# Mutating a nanobody against a bacterial thioredoxin

The target was the thiol reductase thioredoxin from Oceanospirillaceae.

Target sequence: MDNTDIRLSSNGHSYPQPLAVAWFSARWCAPCKQLAPIIDRIKSAYQDRLHIEKIDVDDQPELAAEFGVRAVPTLVLISRKKVLSFTVGATPYSELSQWIDRYLDESGN

Starting nanobody, numbered sequentially rather than by an antibody scheme: EVQLVESGGGVVQPGGSLRLSCVASRIDVRLASMAWYRQTPGNQRDWLATIALLGGTNYADSVKGRFTVSRDNAKNTVYLQMNSLRPEDTALYYCRDKFNDYWGQGTLVTVSS

The two are predicted to dock like this:
Amino acid sequence: MDNTDIRLSSNGHSYPQPLAVAWFSARWCAPCKQLAPIIDRIKSAYQDRLHIEKIDVDDQPELAAEFGVRAVPTLVLISRKKVLSFTVGATPYSELSQWIDRYLDESGN
Amino acid sequence: EVQLVESGGGVVQPGGSLRLSCVASRIDVRLASMAWYRQTPGNQRDWLATIALLGGTNYADSVKGRFTVSRDNAKNTVYLQMNSLRPEDTALYYCRDKFNDYWGQGTLVTVSS
Repeated sequence: MDNTDIRLSSNGHSYPQPLAVAWFSARWCAPCKQLAPIIDRIKSAYQDRLHIEKIDVDDQPELAAEFGVRAVPTLVLISRKKVLSFTVGATPYSELSQWIDRYLDESGN
Repeated sequence: EVQLVESGGGVVQPGGSLRLSCVASRIDVRLASMAWYRQTPGNQRDWLATIALLGGTNYADSVKGRFTVSRDNAKNTVYLQMNSLRPEDTALYYCRDKFNDYWGQGTLVTVSS
């Protein structure tokens, strides 16, 4: 059992996918509401290749603090034990898809 | 392997200042959450300061206002600027990569008159 994977929830649940996005969000955040349908499209497009964990910064403030979240929405792209990249603010689907694809190719997927 | 090397410790008088450095190898400090701790003999390591992945900083109450954590991405280095040092700040100081739980070997700071 390898406990060095980056934690994405207070429960420490594992996920089978090679890549994950930590999506820091808040219920009071209008740009986060705009990002939600874009994330749904990403989930459909990437299925078993990408795990997306929505993290509400008010529900999990310690996890948000560990990442140093200062603005929402923030997306952090993670390969198991390594942060690969992050982006802040609402992102159009095409830009988000290109961002993920860059790191899928680099991870050998 | 990840390596963290602390330096900048030494002997300083009360009220003095020191800047500690933590040079990282095989990780990118821009993509890590880095922290400083200190330890006196027989005690657990005490958390002092964190500079998180996304740039936020947090400090223990005992050092807030006196210590500042920062990083220089070009040098892949994290700093701890320590001002208004007191004898109780005497300790072995460590940096840590919080995501992967790597530690340096420490640098000794002695505050005495």

Nothing here was measured: both the structures and the effects on binding were computed predictions.

## 1. Leu31 to Glu and Phe99 to Asn

In the nanobody, Leu31 of CDR1 lay against the target's Val83 and Phe86, and Phe99 of CDR3 against its Ile6, Phe67 and Val83. Predicted affinity following the two mutations turned out lower, so the starting design remained the parent.

The mutant could not be placed reliably on the target. Polar side chains probably suited this hydrophobic surface poorly, though neither mutation could be blamed individually.

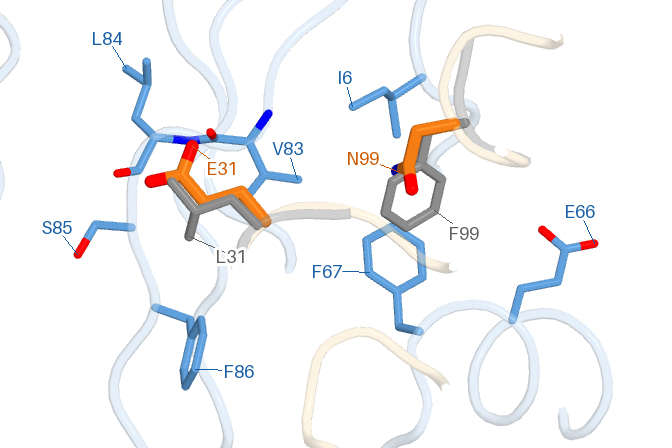
Leu31 to Glu and Phe99 to Asn laid onto the parent's pose, with old side chains gray, new ones orange, and target residues including Phe67, Val83 and Phe86 blue. Dashes in these pictures mark polar contacts in a single prediction; the text follows the consensus of the predictions, so the two can differ.

## 2. Leu54 to Gln and Gly56 to Asp

Leu54 in CDR2 contacted the target's Phe67, Gly68, Val69, Thr74 and Phe86, with backbone hydrogen bonds to Phe67 and Arg70. The binder's Gly56 just grazed that arginine. With both replaced, computed affinity worsened.

No dependable binding mode emerged. Burying an amide in place of so well surrounded a leucine was a plausible cost, but the aspartate may also have contributed.

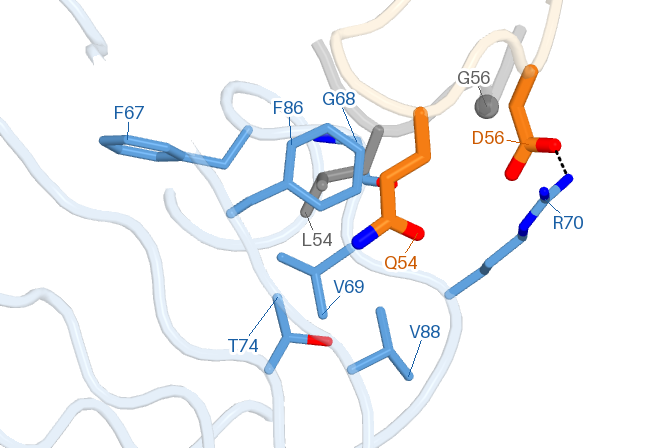
Leu54 to Gln and Gly56 to Asp, with target residues including Phe67, Arg70 and Phe86.

## 3. Ala52 to Thr

Ala52 in CDR2 lightly brushed the target from Ala65 to Gly68. With threonine there, the nanobody was predicted to end up binding worse.

Its position on the target became uncertain, leaving no contacts to interpret. There may have been too little room for a branched side chain.

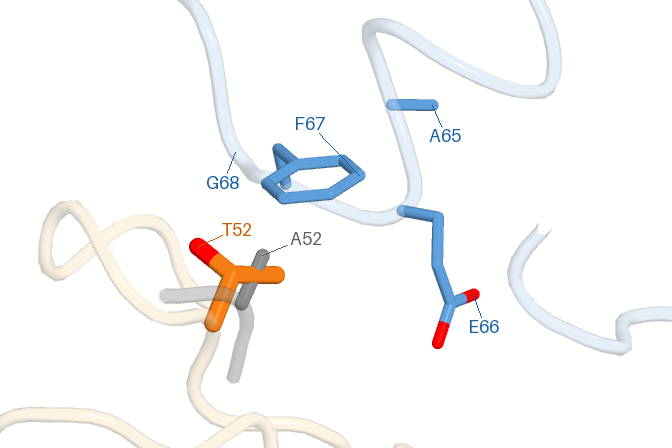
Ala52 to Thr beside target Ala65, Glu66, Phe67 and Gly68.

## 4. Leu53 to Val

Leu53 in CDR2 rested on the target's Phe67, Val76, Val83 and Phe86. Modelled affinity following the change to valine turned out far higher, and this mutant became the parent.

Val53 gave up Val76 but kept the other partners. Its neighbours gained: Ala52 now sat against target Phe67, and Leu54 reached target Phe24 and Val76. The shorter side chain seemingly let the loop settle more closely into the hydrophobic patch.

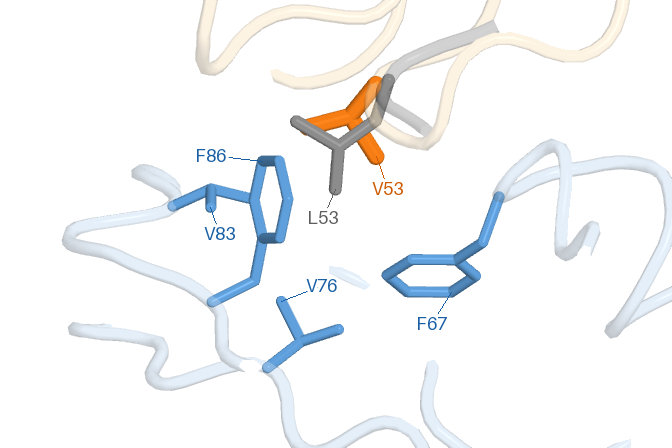
Leu53 to Val among target Phe67, Val76, Val83 and Phe86.

## 5. Asn58 to Arg

Asn58 in CDR2 made only glancing contact with the target's Ala65. Arginine went in, and predicted affinity held about level, so the parent was kept.

Arg58 merely skimmed target Glu62 and Ala65. It formed no salt bridge with the glutamate, which may be why the added charge brought little.

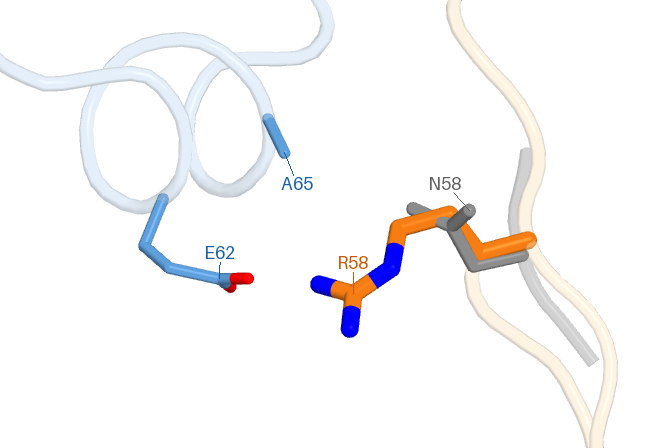
Asn58 to Arg near target Glu62 and Ala65.

## 6. Leu31 to Met

In this parent, Leu31 touched the target strand at Val83, Leu84 and Phe86. As for the methionine mutant, it ended up with weaker predicted binding.

Met31 held Val83 and Phe86 but not Leu84. In CDR2, Leu54 lost target Phe24, and Gly56 lost a backbone hydrogen bond that the parent made with target Gly68. Flexible methionine perhaps braced the interface less well than leucine.

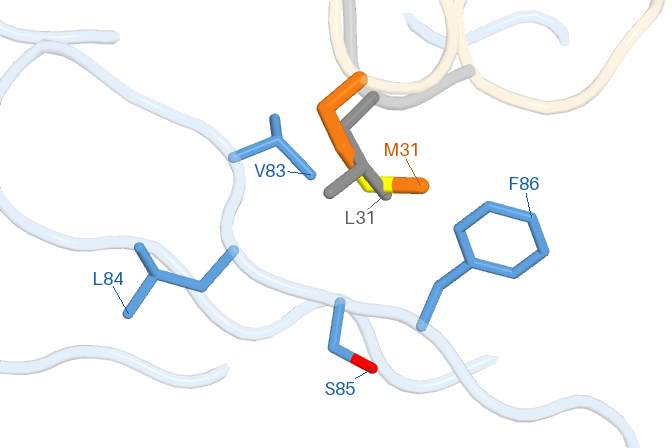
Leu31 to Met along the target strand from Val83 to Phe86.

## 7. Thr57 to Ile and Asn100 to Gln

Thr57 in CDR2 had no persistent contact with the target, and Asn100 in CDR3 scarcely reached its Lys81. Computed affinity following these mutations turned out higher, and both were carried forward.

Ile57 still had no steady partner, whereas Gln100 lay against Lys81. Glutamine's extra methylene probably supplied the reach, although an indirect contribution from Ile57 could not be excluded.

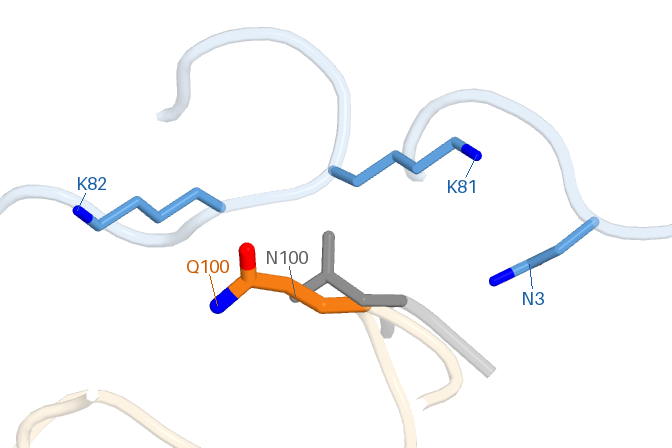
Asn100 to Gln with target Asn3, Lys81 and Lys82.

## 8. Asn58 to Arg

The binder's Asn58, still only brushing target Ala65, was changed to arginine again, now alongside Ile57 and Gln100. Predicted affinity improved, making this mutant the parent.

Arg58 settled against Ala65, and Arg96 in CDR3 gained contact with target Thr4. The long side chain seemed to help through packing rather than charge pairing. Since the same mutation had been neutral in mutant 5, its value apparently depended on the surrounding sequence.

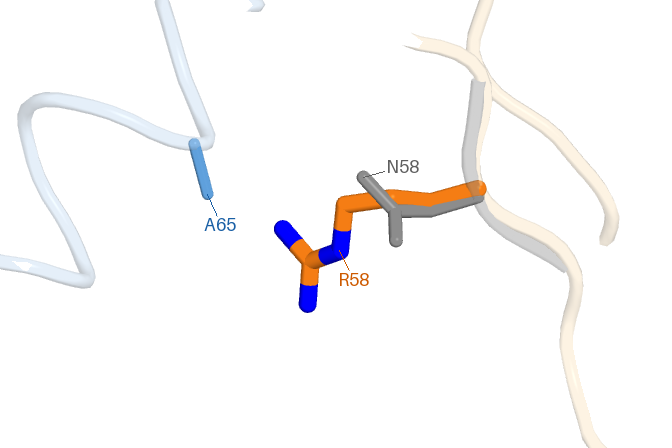
Asn58 to Arg beside target Ala65.

## 9. Arg96 to Ile and Phe99 to Leu

In CDR3, Arg96 leaned on the target's Thr4, while Phe99 spanned its Ile6, Glu66, Phe67 and Val83. The double mutant ended up binding far worse in the prediction.

Ile96 found no lasting partner, Leu99 kept only Ile6 and Phe67, and Arg58 came off target Ala65. Both replacements were smaller and probably fell short of the surface, but their effects could not be separated.

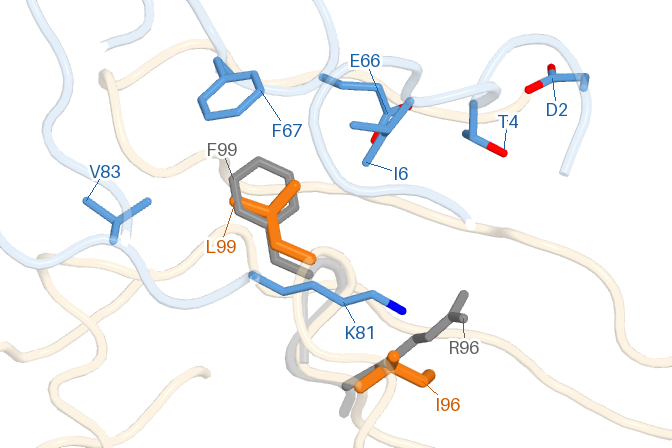
Arg96 to Ile and Phe99 to Leu, with target residues including Thr4, Ile6, Phe67 and Val83.

## 10. Val53 to Ile

The binder's Val53 nestled against target Phe67, Val83 and Phe86. Predicted affinity following the change to isoleucine turned out much lower.

Ile53 touched the same residues, and the only loss was between Arg58 and target Ala65, so the contacts hardly explained so large a drop. Isoleucine shares valine's beta branch, which suggested that its extra bulk was the trouble.

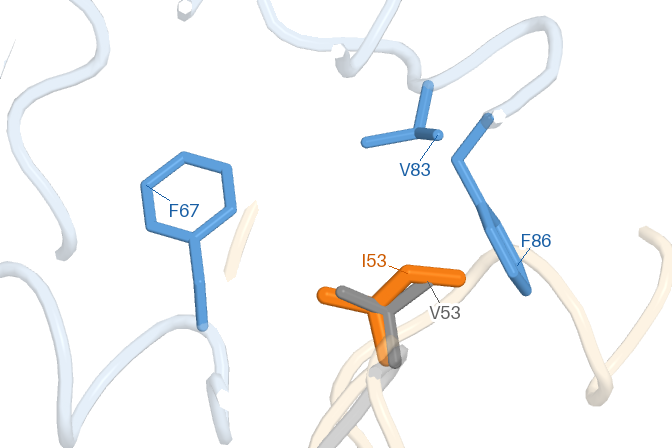
Val53 to Ile among target Phe67, Val83 and Phe86.

## 11. Gly56 to Gln and Phe99 to Val

The parent's Gly56 shared a backbone hydrogen bond with target Gly68, and its Phe99 covered target Ile6, Glu66, Phe67 and Val83. With glutamine and valine in their places, modelled affinity worsened sharply.

No trustworthy pose was found. Glutamine may have disfavoured a backbone conformation open to glycine, valine may have left a cavity, or both.

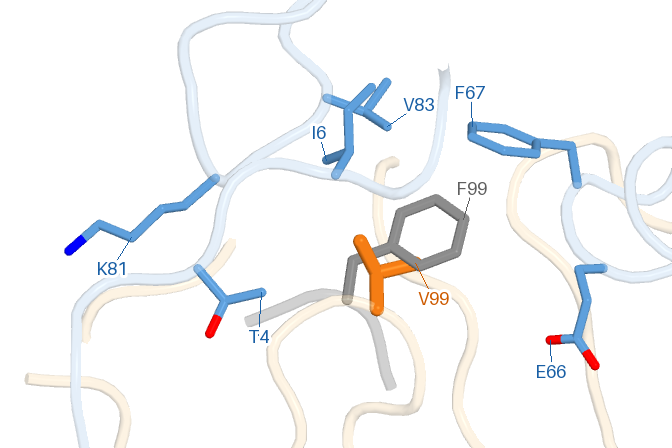
Phe99 to Val, with target residues including Ile6, Glu66, Phe67 and Val83.

## 12. Val53 to Leu

This mutation restored the starting leucine where Val53 met target Phe67, Val83 and Phe86. The revertant was predicted to end up binding less well.

Leu53 regained target Val76, but Leu54 lost target Phe24, largely reversing the exchange in mutant 4. A longer side chain at position 53 appeared to win its own contact at the expense of its neighbour's fit.

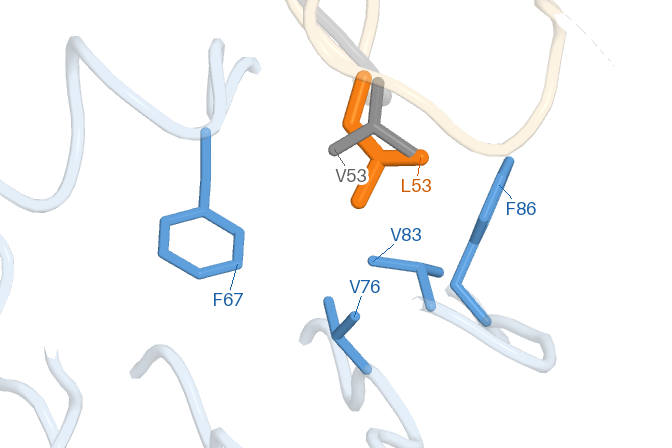
Val53 to Leu among target Phe67, Val76, Val83 and Phe86.

## 13. Leu31 to Phe

The binder's Leu31 lay along target Val83, Leu84 and Phe86. Computed affinity with phenylalanine there turned out lower.

The ring kept those partners and added Ser85, yet Arg58, Arg96 and Gln100 parted from target Ala65, Thr4 and Lys82, respectively. The bulkier residue may have tilted the nanobody, trading distant contacts for a local one.

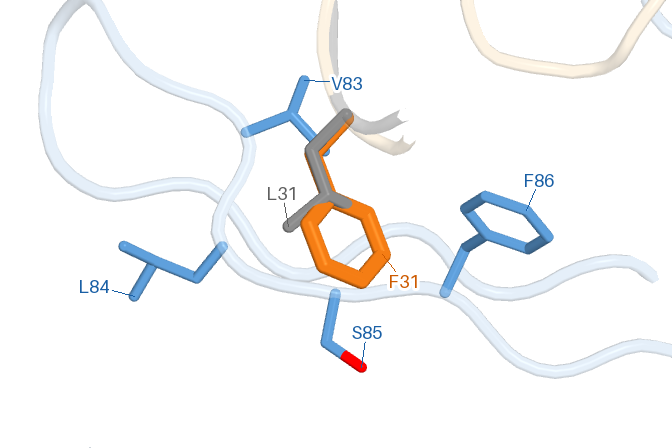
Leu31 to Phe beside target Val83, Leu84, Ser85 and Phe86.

## 14. Phe99 to Val

The binder's Phe99, which bridged target Ile6, Glu66, Phe67 and Val83, was now changed to valine on its own. Expected affinity worsened greatly.

Val99 reached only Ile6. Ser33 in CDR1 lost its hydrogen bond to the backbone of target Glu66, and Arg58 and Arg96 left target Ala65 and Thr4. Hydrophobicity alone was evidently insufficient, and the large ring probably steadied the wider interface. This mutation could by itself have accounted for the drop in mutant 11.

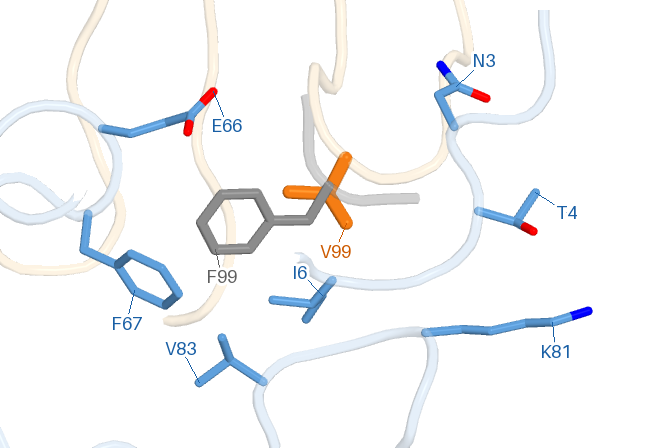
Phe99 to Val, with target residues including Thr4, Ile6, Glu66, Phe67 and Val83.

## 15. Leu31 to Pro and Gly56 to Thr

In the parent, Leu31 contacted target Val83, Leu84 and Phe86, and Gly56 was hydrogen bonded to target Gly68. As for this pair of mutations, predicted binding ended up far weaker.

The complex could not be modelled with confidence. Proline and beta-branched threonine both restrict the backbone, so either might have distorted its loop.

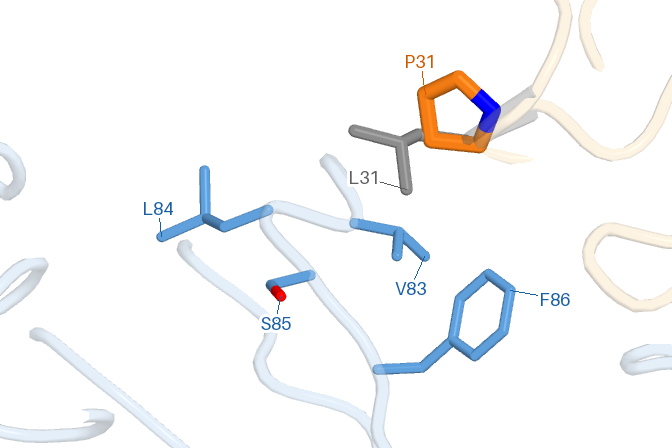
Leu31 to Pro laid onto the parent's pose, beside the target strand from Val83 to Phe86.

## 16. Gly55 to Asp and Gly56 to Lys

Gly55 in CDR2 skimmed target Phe67, Gly68 and Arg70, while Gly56 made its backbone bond to Gly68. Modelled affinity following both mutations turned out far lower.

Asp55 only grazed Gly68 and Arg70, forming no salt bridge. Lys56 lay against both, but the backbone bond was gone, as were the contacts of Leu54 with target Phe24 and Arg58 with target Ala65. The loop probably needed at least one of these glycines to approach closely.

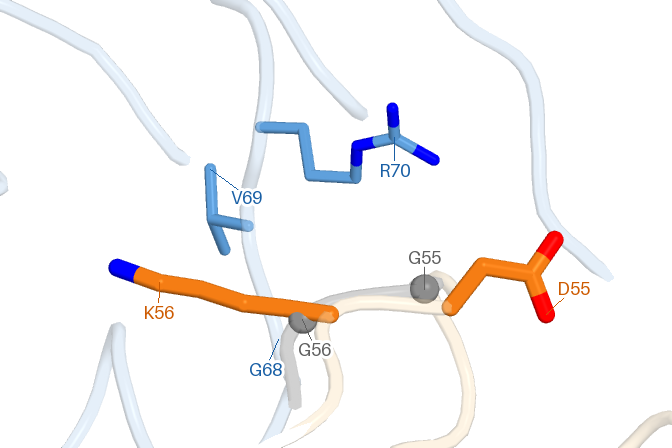
Gly55 to Asp and Gly56 to Lys near target Gly68, Val69 and Arg70.

## 17. Arg30 to Leu and Phe99 to Leu

Arg30 in CDR1 had marginal contact with target Phe86, and Phe99 sat among target Ile6, Glu66, Phe67 and Val83. Both became leucine, and predicted affinity worsened.

Leu30 stayed peripheral, and Leu99 retained only Phe67. Arg96 exchanged target Thr4 for a salt bridge with Asp5, while framework Trp47 met target Asp2. These gains near the target's N terminus apparently did not repay the lost aromatic packing, though a cost from Leu30 remained possible.

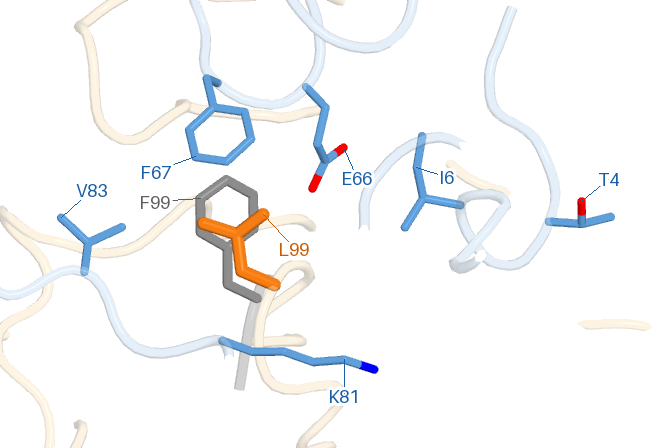
Phe99 to Leu, with target residues including Ile6, Glu66, Phe67 and Val83.

## 18. Val53 to Leu and Gln100 to Asn

The binder's Val53 touched target Phe67, Val83 and Phe86, and its Gln100 lay against target Lys81 and Lys82. With both reverted, the nanobody was predicted to end up binding much worse.

Leu53 again added target Val76, but Asn100 kept only a faint touch on Lys81, and Arg58 and Arg96 lost target Ala65 and Thr4. The drop exceeded that for Leu53 alone, suggesting that glutamine's reach mattered in its own right.

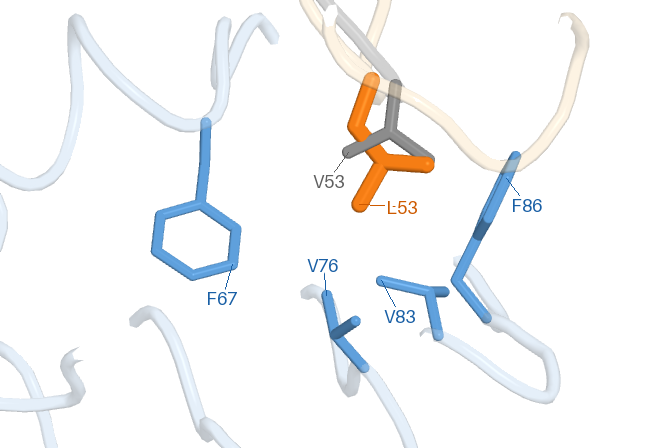
Val53 to Leu with target Phe67, Val76, Val83 and Phe86.

## What this target wanted from a binder

The best design was mutant 8, carrying Leu53 to Val, Thr57 to Ile, Asn58 to Arg and Asn100 to Gln. Its interface was modelled with confidence, and it was predicted to bind far better than the starting nanobody.

Final sequence: EVQLVESGGGVVQPGGSLRLSCVASRIDVRLASMAWYRQTPGNQRDWLATIAVLGGIRYADSVKGRFTVSRDNAKNTVYLQMNSLRPEDTALYYCRDKFQDYWGQGTLVTVSS

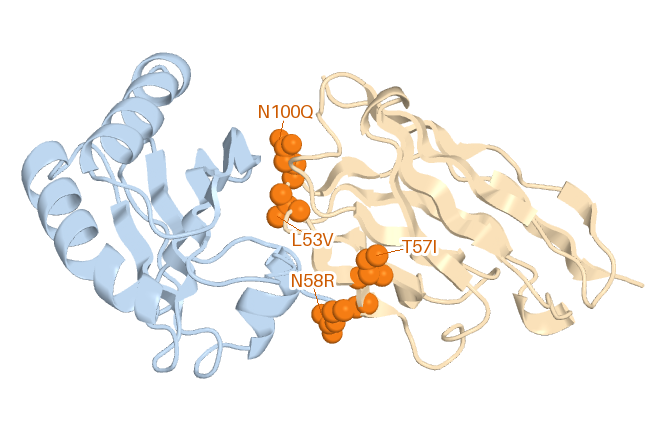
The final complex, with the target pale blue, the binder pale orange and the side chains that differ from the start as orange spheres.

The predictions favored closely fitted hydrophobic side chains over the target's Phe67, Val83 and Phe86. On the binder, that meant leucine over methionine or phenylalanine at 31, valine over leucine or isoleucine at 53, and the aromatic ring at 99. Leu54 made the broadest contacts, within a CDR2 loop that did best with small Ala52, Gly55 and Gly56 and with backbone hydrogen bonds to target Phe67, Gly68 and Arg70.

Around this core, the predictions favored long polar side chains: Gln100 against target Lys81 and Lys82 and, once Ile57 and Gln100 were present, Arg58 against target Ala65. Arg96 rested on target Thr4, while Ser33 and framework Tyr37 hydrogen bonded to target Glu66 and Asp2, though none of these three was tested alone.

Designs fared worse when they put polar groups into the hydrophobic core, shrank Phe99, enlarged position 52 or 53, or replaced Gly56 along with another residue. An extra local contact was no guarantee of better predicted binding when contacts elsewhere were lost.